Side-chain changes in a minibinder against thiamin biosynthesis protein S

A valine just ahead of the target's glycine-rich tail stands out at this site, where the binder's first helix gathers around it. The target is thiamin biosynthesis protein S from Florideophyceae, and the binder is a helical protein of 90 residues. Nothing here has been assayed: structures and effects on binding are all model predictions.

Target sequence: MTDQYLVIQINGKPFCCESSMSIEELLSYLNISIELNLIEYNREILSSSQLHHTFIKSNDQLEIITVVGGG

Starting binder: DMEITALLKKFHLLRNAVRRVIRKIRAGERTDKNFNEMRSLFSETLKTRDEILEVVRKKGKEKEYKANVEQMLRRFKELEKEVKEAEKLN

The predicted pose of the binder on its target:
Amino acid sequence: MTDQYLVIQINGKPFCCESSMSIEELLSYLNISIELNLIEYNREILSSSQLHHTFIKSNDQLEIITVVGGG
Amino acid sequence: DMEITALLKKFHLLRNAVRRVIRKIRAGERTDKNFNEMRSLFSETLKTRDEILEVVRKKGKEKEYKANVEQMLRRFKELEKEVKEAEKLN
């Protein structure tokens, strides 16, 4: 009943996140647009559909890569 | 700019592919195939870097894409070091 928090790495910095979040939910919480960025999860770039179905785990590595200018 | 965005995506996907091969080499899969693949993908990554610099310059968009180019150059330097270290395992 205390399944509360995980620690993951985002762009090399630790973040404490609720367990049971999908990558999509995490990005929404952080206000990160999937139209403007590539999402590299544990060294693999994920498609939009994969973001829904991939759930964070302790010590995961997430890299946010911006590919648009001016944005 | 759709062309520059597509090239930046290509650059980062290639960079990621090089790193995937390097992980195999470091894990012990030190075959000629893997070393040749690393070199081939790295060469394509370098060419894509140069293409991005040229297109950004030709379109006069250096200011608009300054941060993207700086990130690309940093990630390329990191990749170059990783490739050099992996070559030492050959």

That valine, target V67, adjoins a hydrophobic patch of target L38, I45 and I65, bordered by the charged target residues E40, R43, E44 and E63. Binder helices 1 and 3 cover this surface. Below, residues belong to the binder unless marked as the target's. Each candidate is built from and compared with the parent sequence, the best design so far.

1. K9A/E64L changes K9, which rests on target L38 and V67, and E64, which touches target G69 and shares a backbone hydrogen bond with target G70. By the model's reckoning, this candidate is a weaker binder. No reliable pose emerges, so the structural cause is unclear.

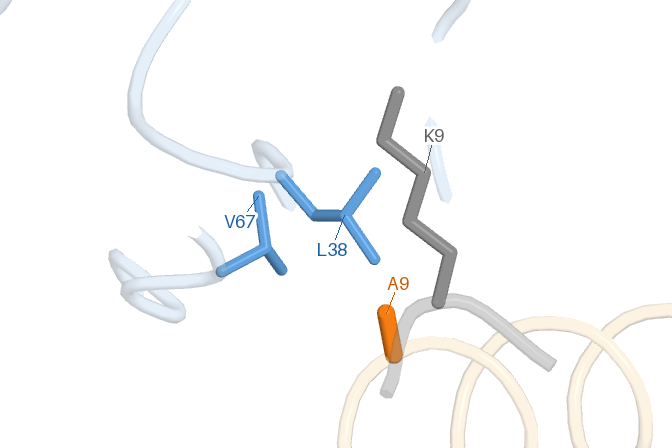
K9A beside target L38 and V67, with the old side chain gray, the new one orange and target residues blue. Only one of the repeated predictions is pictured each time, with dashes for its possible hydrogen bonds; only those that persist from model to model count as bonds in the text.

2. K9G/R15M/Y65W changes the same lysine, along with R15, salt-bridged to target E40, and Y65, which lies against target G69. If we introduce these changes, we expect much looser binding. The pose is uncertain, but methionine cannot form a salt bridge, and glycine may destabilize the helix.

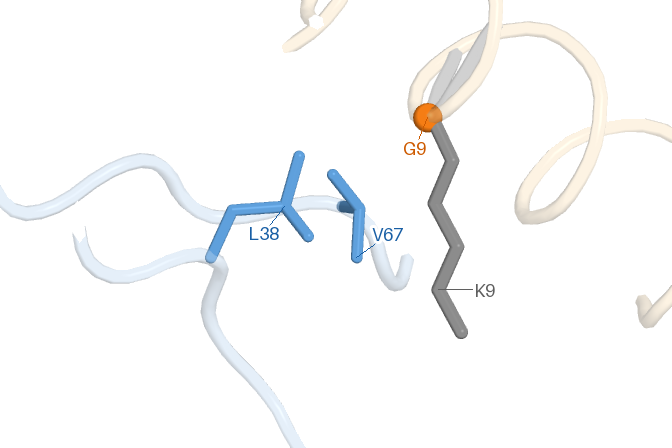
K9G overlaid on the parent pose, with target L38 and V67.

3. K9R/R23H alters K9, on target L38 and V67, and R23, which grazes target R43. Carrying both, the binder is predicted to perform much as before. R9 keeps target V67 and hydrogen-bonds to the backbone of target E35, while H23 has no lasting contact. Arginine seems an adequate substitute for this lysine.

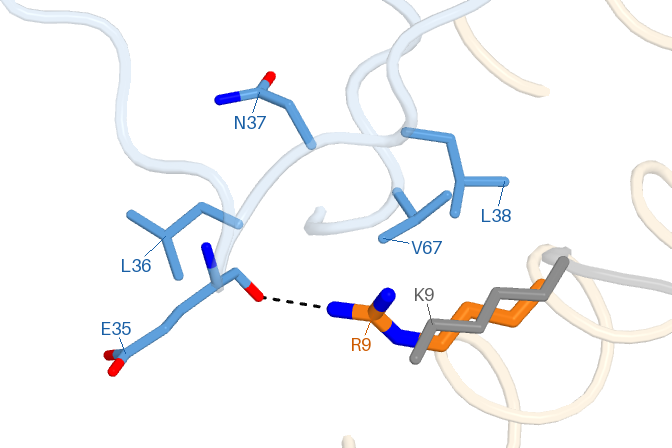
K9R with target E35, L36, N37, L38 and V67.

4. H12F replaces the histidine lying on target I65. The modelled interaction is worse than that of the parent sequence. There is no dependable pose to explain this, but phenylalanine keeps a ring while losing the polar nitrogens, so polarity may matter here.

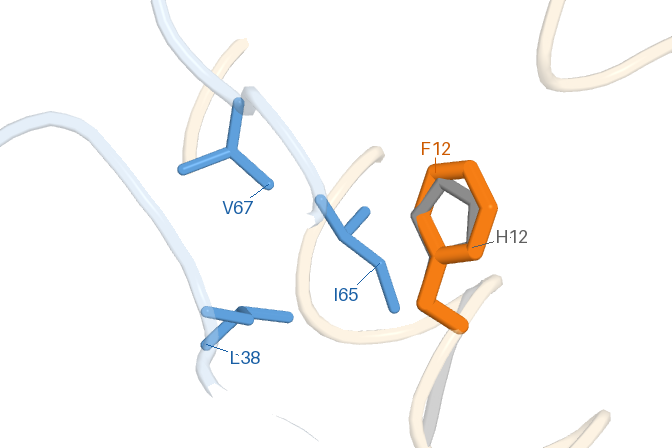
H12F overlaid on the parent pose, with target L38, I65 and V67.

5. K9Q/H12V/Y65N changes residues touching target L38 and V67, target I65 and target G69, respectively. The binder ends up far worse in the prediction. Its placement is unresolved; smaller side chains at 12 and 65 may cover less surface, but no single change can be blamed.

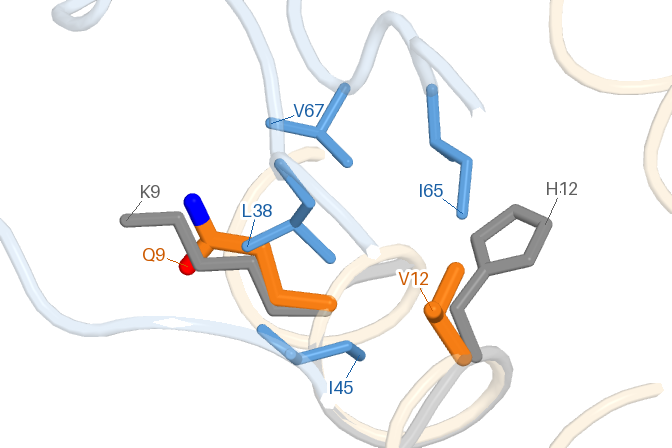
H12V and K9Q overlaid on the parent pose, with target L38, I45, I65 and V67.

6. Next is H12F/R15N/Q71R, where H12 meets target I65, R15 pairs with target E40, and Q71 brushes target I64, I65 and T66. The predicted call is reduced binding. The geometry is uncertain, and since H12F is unfavorable alone, we learn little about its companions.

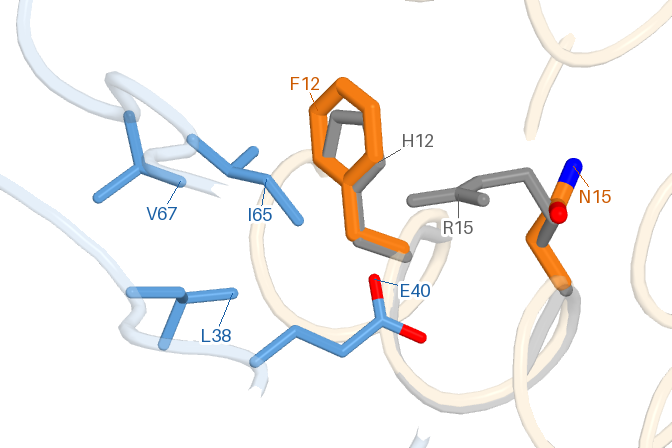
H12F and R15N overlaid on the parent pose, with target L38, E40, I65 and V67.

7. T5I/H12V/N16Y changes T5, which touches target V67 and hydrogen-bonds to its backbone, plus H12 on target I65 and N16 on target I45. The model rates this a far weaker binder. It gives no trustworthy pose, though losing the threonine hydroxyl, losing the histidine ring or crowding position 16 could each contribute.

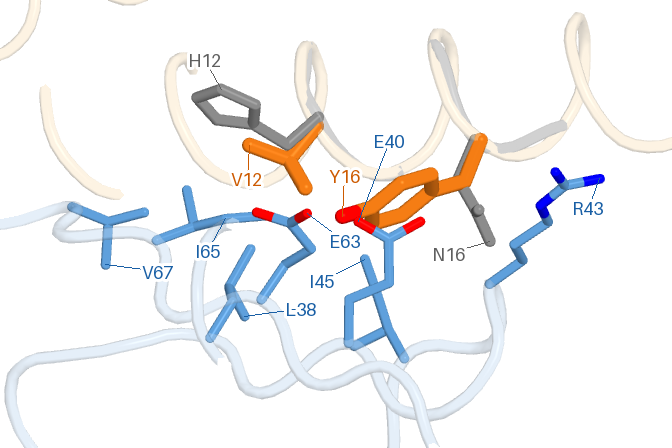
N16Y and H12V overlaid on the parent pose, with target L38, E40, R43, I45, E63, I65 and V67.

8. H12Y/Y65F exchanges the rings on target I65 and G69. With these changes, we see roughly steady predicted binding. Y12 lies against target L38 and I65, and F65 retains target G69. The contrast with H12F suggests that position 12 prefers a ring bearing a polar group, although Y65F complicates the comparison.

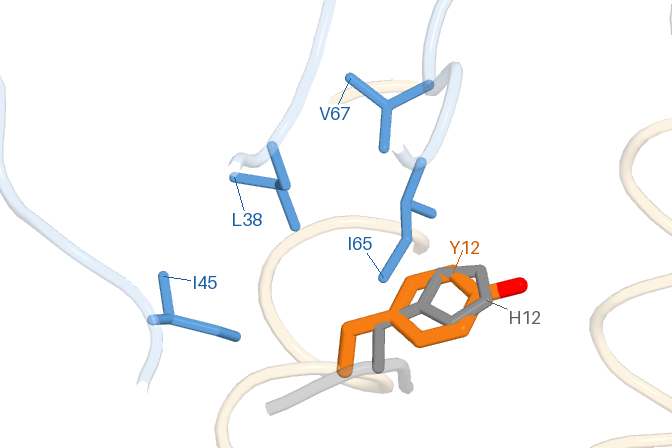
H12Y with target L38, I45, I65 and V67.

9. L13Y/R75K changes L13, against target I45, and R75, salt-bridged to target E63. Carrying this pair, the binder is predicted to be stronger, and it becomes the parent sequence. Y13 rests on target L38, and K75 bridges target E40 and E63. Elsewhere, R19 gains a hydrogen bond to the backbone of target R43, and Q71 settles on target I65. Better packing, better charge pairing or both may be responsible.

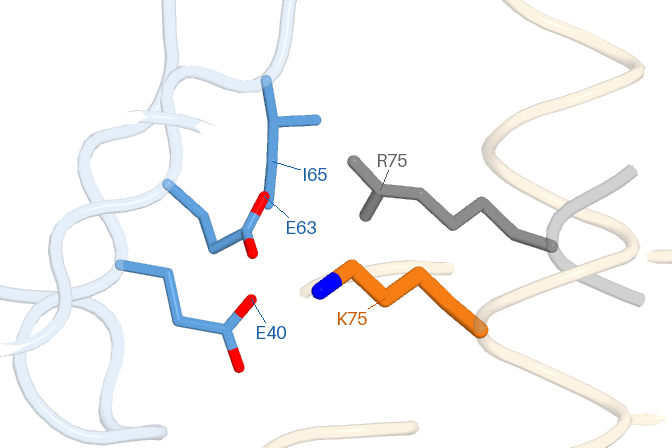
R75K with target E40, E63 and I65.

10. R19K replaces an arginine that pairs with target E40 and hydrogen-bonds to the backbone of target R43, while lying against that like-charged residue. Computed binding is about equal to that of the parent sequence. K19 keeps the salt bridge and hydrogen bond, probably explaining the similarity.

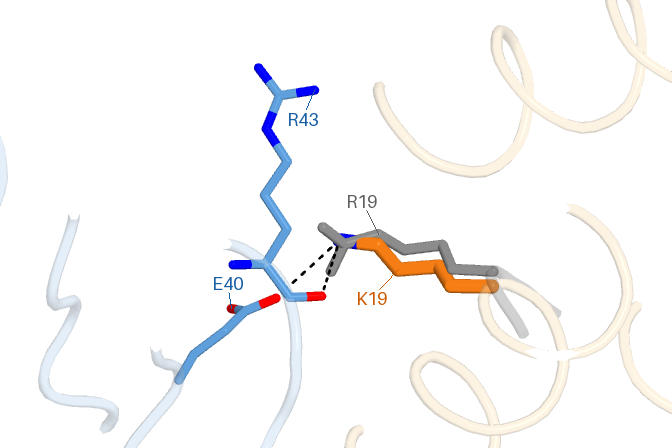
R19K with target E40 and R43.

11. R19Y puts a neutral ring in place of that same arginine beside target E40 and R43. The binder ends up binding better in the model, and the change is kept. Y19 lies against target R43, as does E82, and N16 hydrogen-bonds to its backbone. Positions 19 and 75 lose their salt bridges to target E40, and R26 nears the like charge of target R43. Aromatic packing on arginine, without repulsion at position 19, plausibly outweighs these costs.

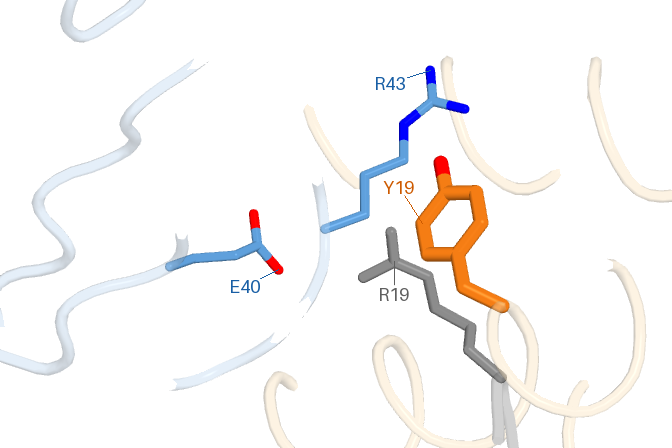
R19Y with target E40 and R43.

12. N16A shortens a residue that touches target I45 and hydrogen-bonds to the backbone of target R43. The prediction is enhanced binding, making this the parent sequence. A16 still touches target I45, Y19 now hydrogen-bonds to target R43, R23 pairs with target E44, and K9 reaches target L38. R26 and E82 disengage from target R43. A small, helix-favoring residue may help its neighbors seat themselves.

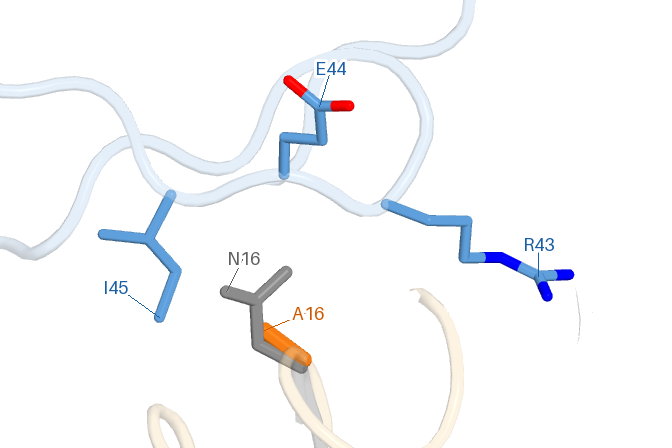
N16A with target R43, E44 and I45.

13. A17S/N68S changes A17, which has no persistent target contact, and N68, which hydrogen-bonds to the backbone of target T66 and V68. By the model's reckoning, this candidate is about as good as the parent sequence, which stays in place. S17 remains unengaged, and S68 makes the same backbone bonds, suggesting that either small polar residue serves at 68.

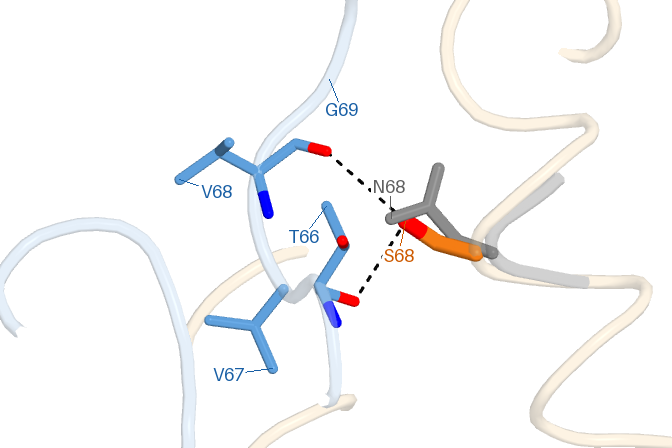
N68S with target T66, V67, V68 and G69.

14. H12Y/R15S/Y65W changes H12 on target L38 and I65, R15 at target E40, and Y65 on target G69. If we introduce all three, predicted binding holds about level. Y12 keeps the histidine's partners, and W65 spreads across target V67, V68 and G69. S15 loses the bridge to target E40, which K75 picks up. Gains and losses may cancel, and the changes are not kept.

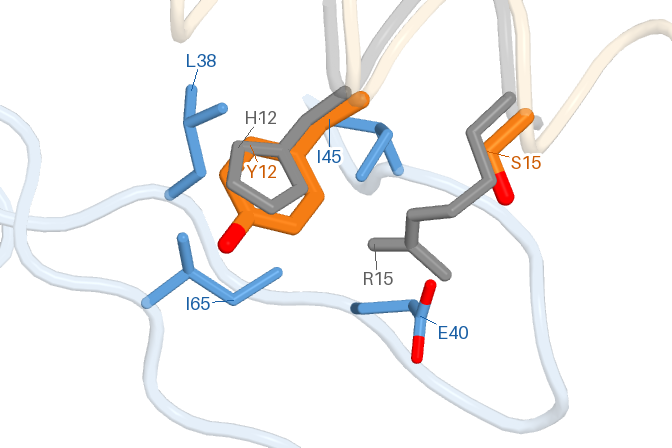
H12Y and R15S with target L38, E40, I45 and I65.

15. L8Q replaces a leucine resting on target V67. Carrying it, the binder is expected to be weaker. Q8 still reaches the valine, but E64 loses its packing against target G69, and Q71 against target I65. A polar amide is probably a poor partner for valine's hydrocarbon side chain.

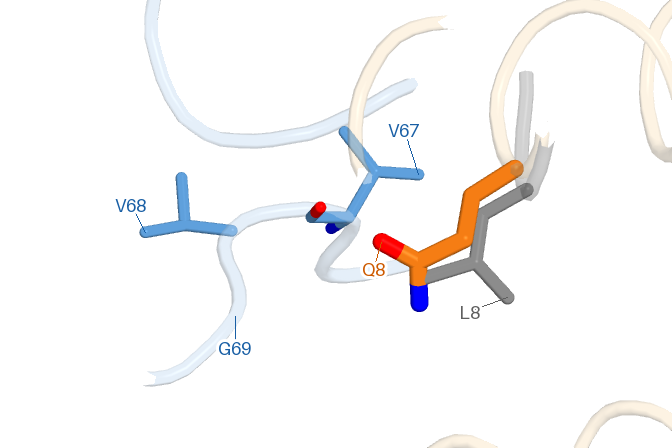
L8Q with target V67, V68 and G69.

16. H12W/Y65S/N68Y changes H12 on target L38 and I65, Y65 on target G69, and N68, bonded to the backbone of target T66 and V68. The computed interaction is far worse. W12 keeps the histidine's partners, but S65 loses contact, and Y68 trades the hydrogen bonds for packing against target G69. A disrupted hold on the tail is a plausible cause, though the changes are not separated.

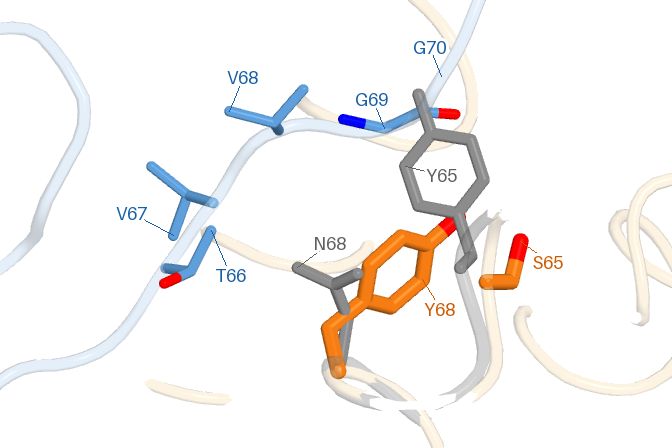
N68Y and Y65S with target T66, V67, V68, G69 and G70.

17. H12V on its own replaces the ring on target L38 and I65. Predicted binding ends up far worse. V12 touches both and adds target I45, yet T5 loses its hydrogen bond to target V67, L8 leaves that valine, and A16 leaves target I45. The short, branched side chain may shift how helix 1 sits, and it may also have contributed to the outcomes of candidates 5 and 7.

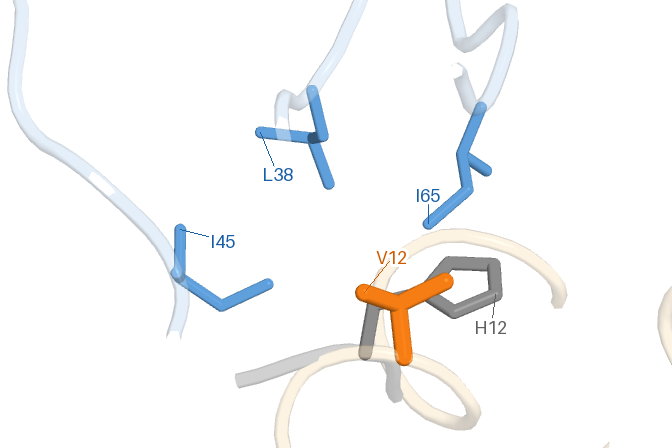
H12V with target L38, I45 and I65.

18. Y19R restores arginine where tyrosine lies against target R43 and hydrogen-bonds to it. The predicted call is reduced binding. R19 regains the salt bridge to target E40 but again puts positive charge beside target R43, supporting the inference that a neutral ring suits this spot better.

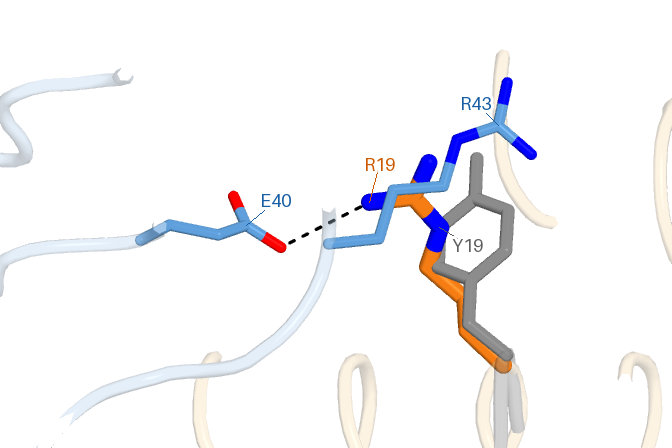
Y19R with target E40 and R43.

19. R15K/Y19W/Y65W changes the partners of target E40, R43 and G69, respectively. The model judges this a stronger binder, and all three changes are kept. K15 preserves the salt bridge, W19 lies against target R43, and W65 covers target V67, V68 and G69. Q71 gains a hydrogen bond and R74 a salt bridge to target E63, while K75 regains target E40 and K9 leaves target L38. Broader rings with intact charge pairing may explain the gain, but no change earns the credit alone.

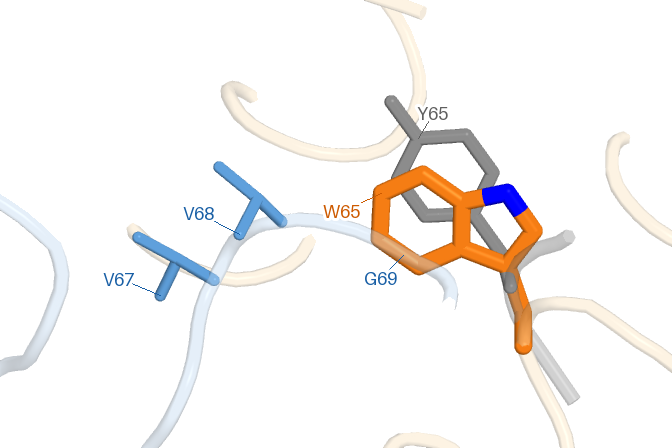
Y65W with target V67, V68 and G69.

Candidate 19 is the best overall, with predicted binding far better than that of the start. It carries L13Y/R15K/N16A/R19W/Y65W/R75K.

Final binder: DMEITALLKKFHYLKAAVWRVIRKIRAGERTDKNFNEMRSLFSETLKTRDEILEVVRKKGKEKEWKANVEQMLRKFKELEKEVKEAEKLN

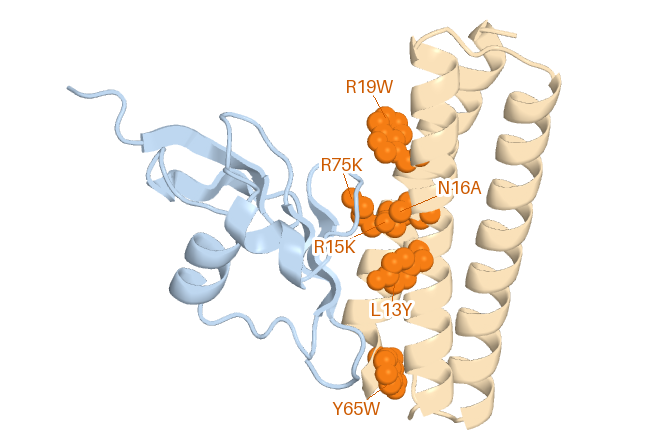
The final complex, with the target pale blue, the binder pale orange and side chains that differ from the start as orange spheres.

Over this target's hydrophobic surface, the predictions favor T5, a nonpolar L8 and a long basic residue at 9 around target V67, with a polar ring, histidine or perhaps tyrosine, at 12 on target I65. Alanine at 16 suits target I45, and in the best design Y13 covers target L38 and I45. Along the charged border, they favor a neutral aromatic at 19 against target R43, with positive residues at 15, 23, 74 and 75 facing target E40, E44 and E63. At the tail, they favor an aromatic at 65 and a small hydrogen-bonding residue at 68.

The clearest choices to avoid in these predictions are valine or phenylalanine at 12, glutamine at 8 and positive charge at 19. Small residues at 9 or 65 and bulky ones at 16 or 68 also look unfavorable, though that evidence comes only from combined changes.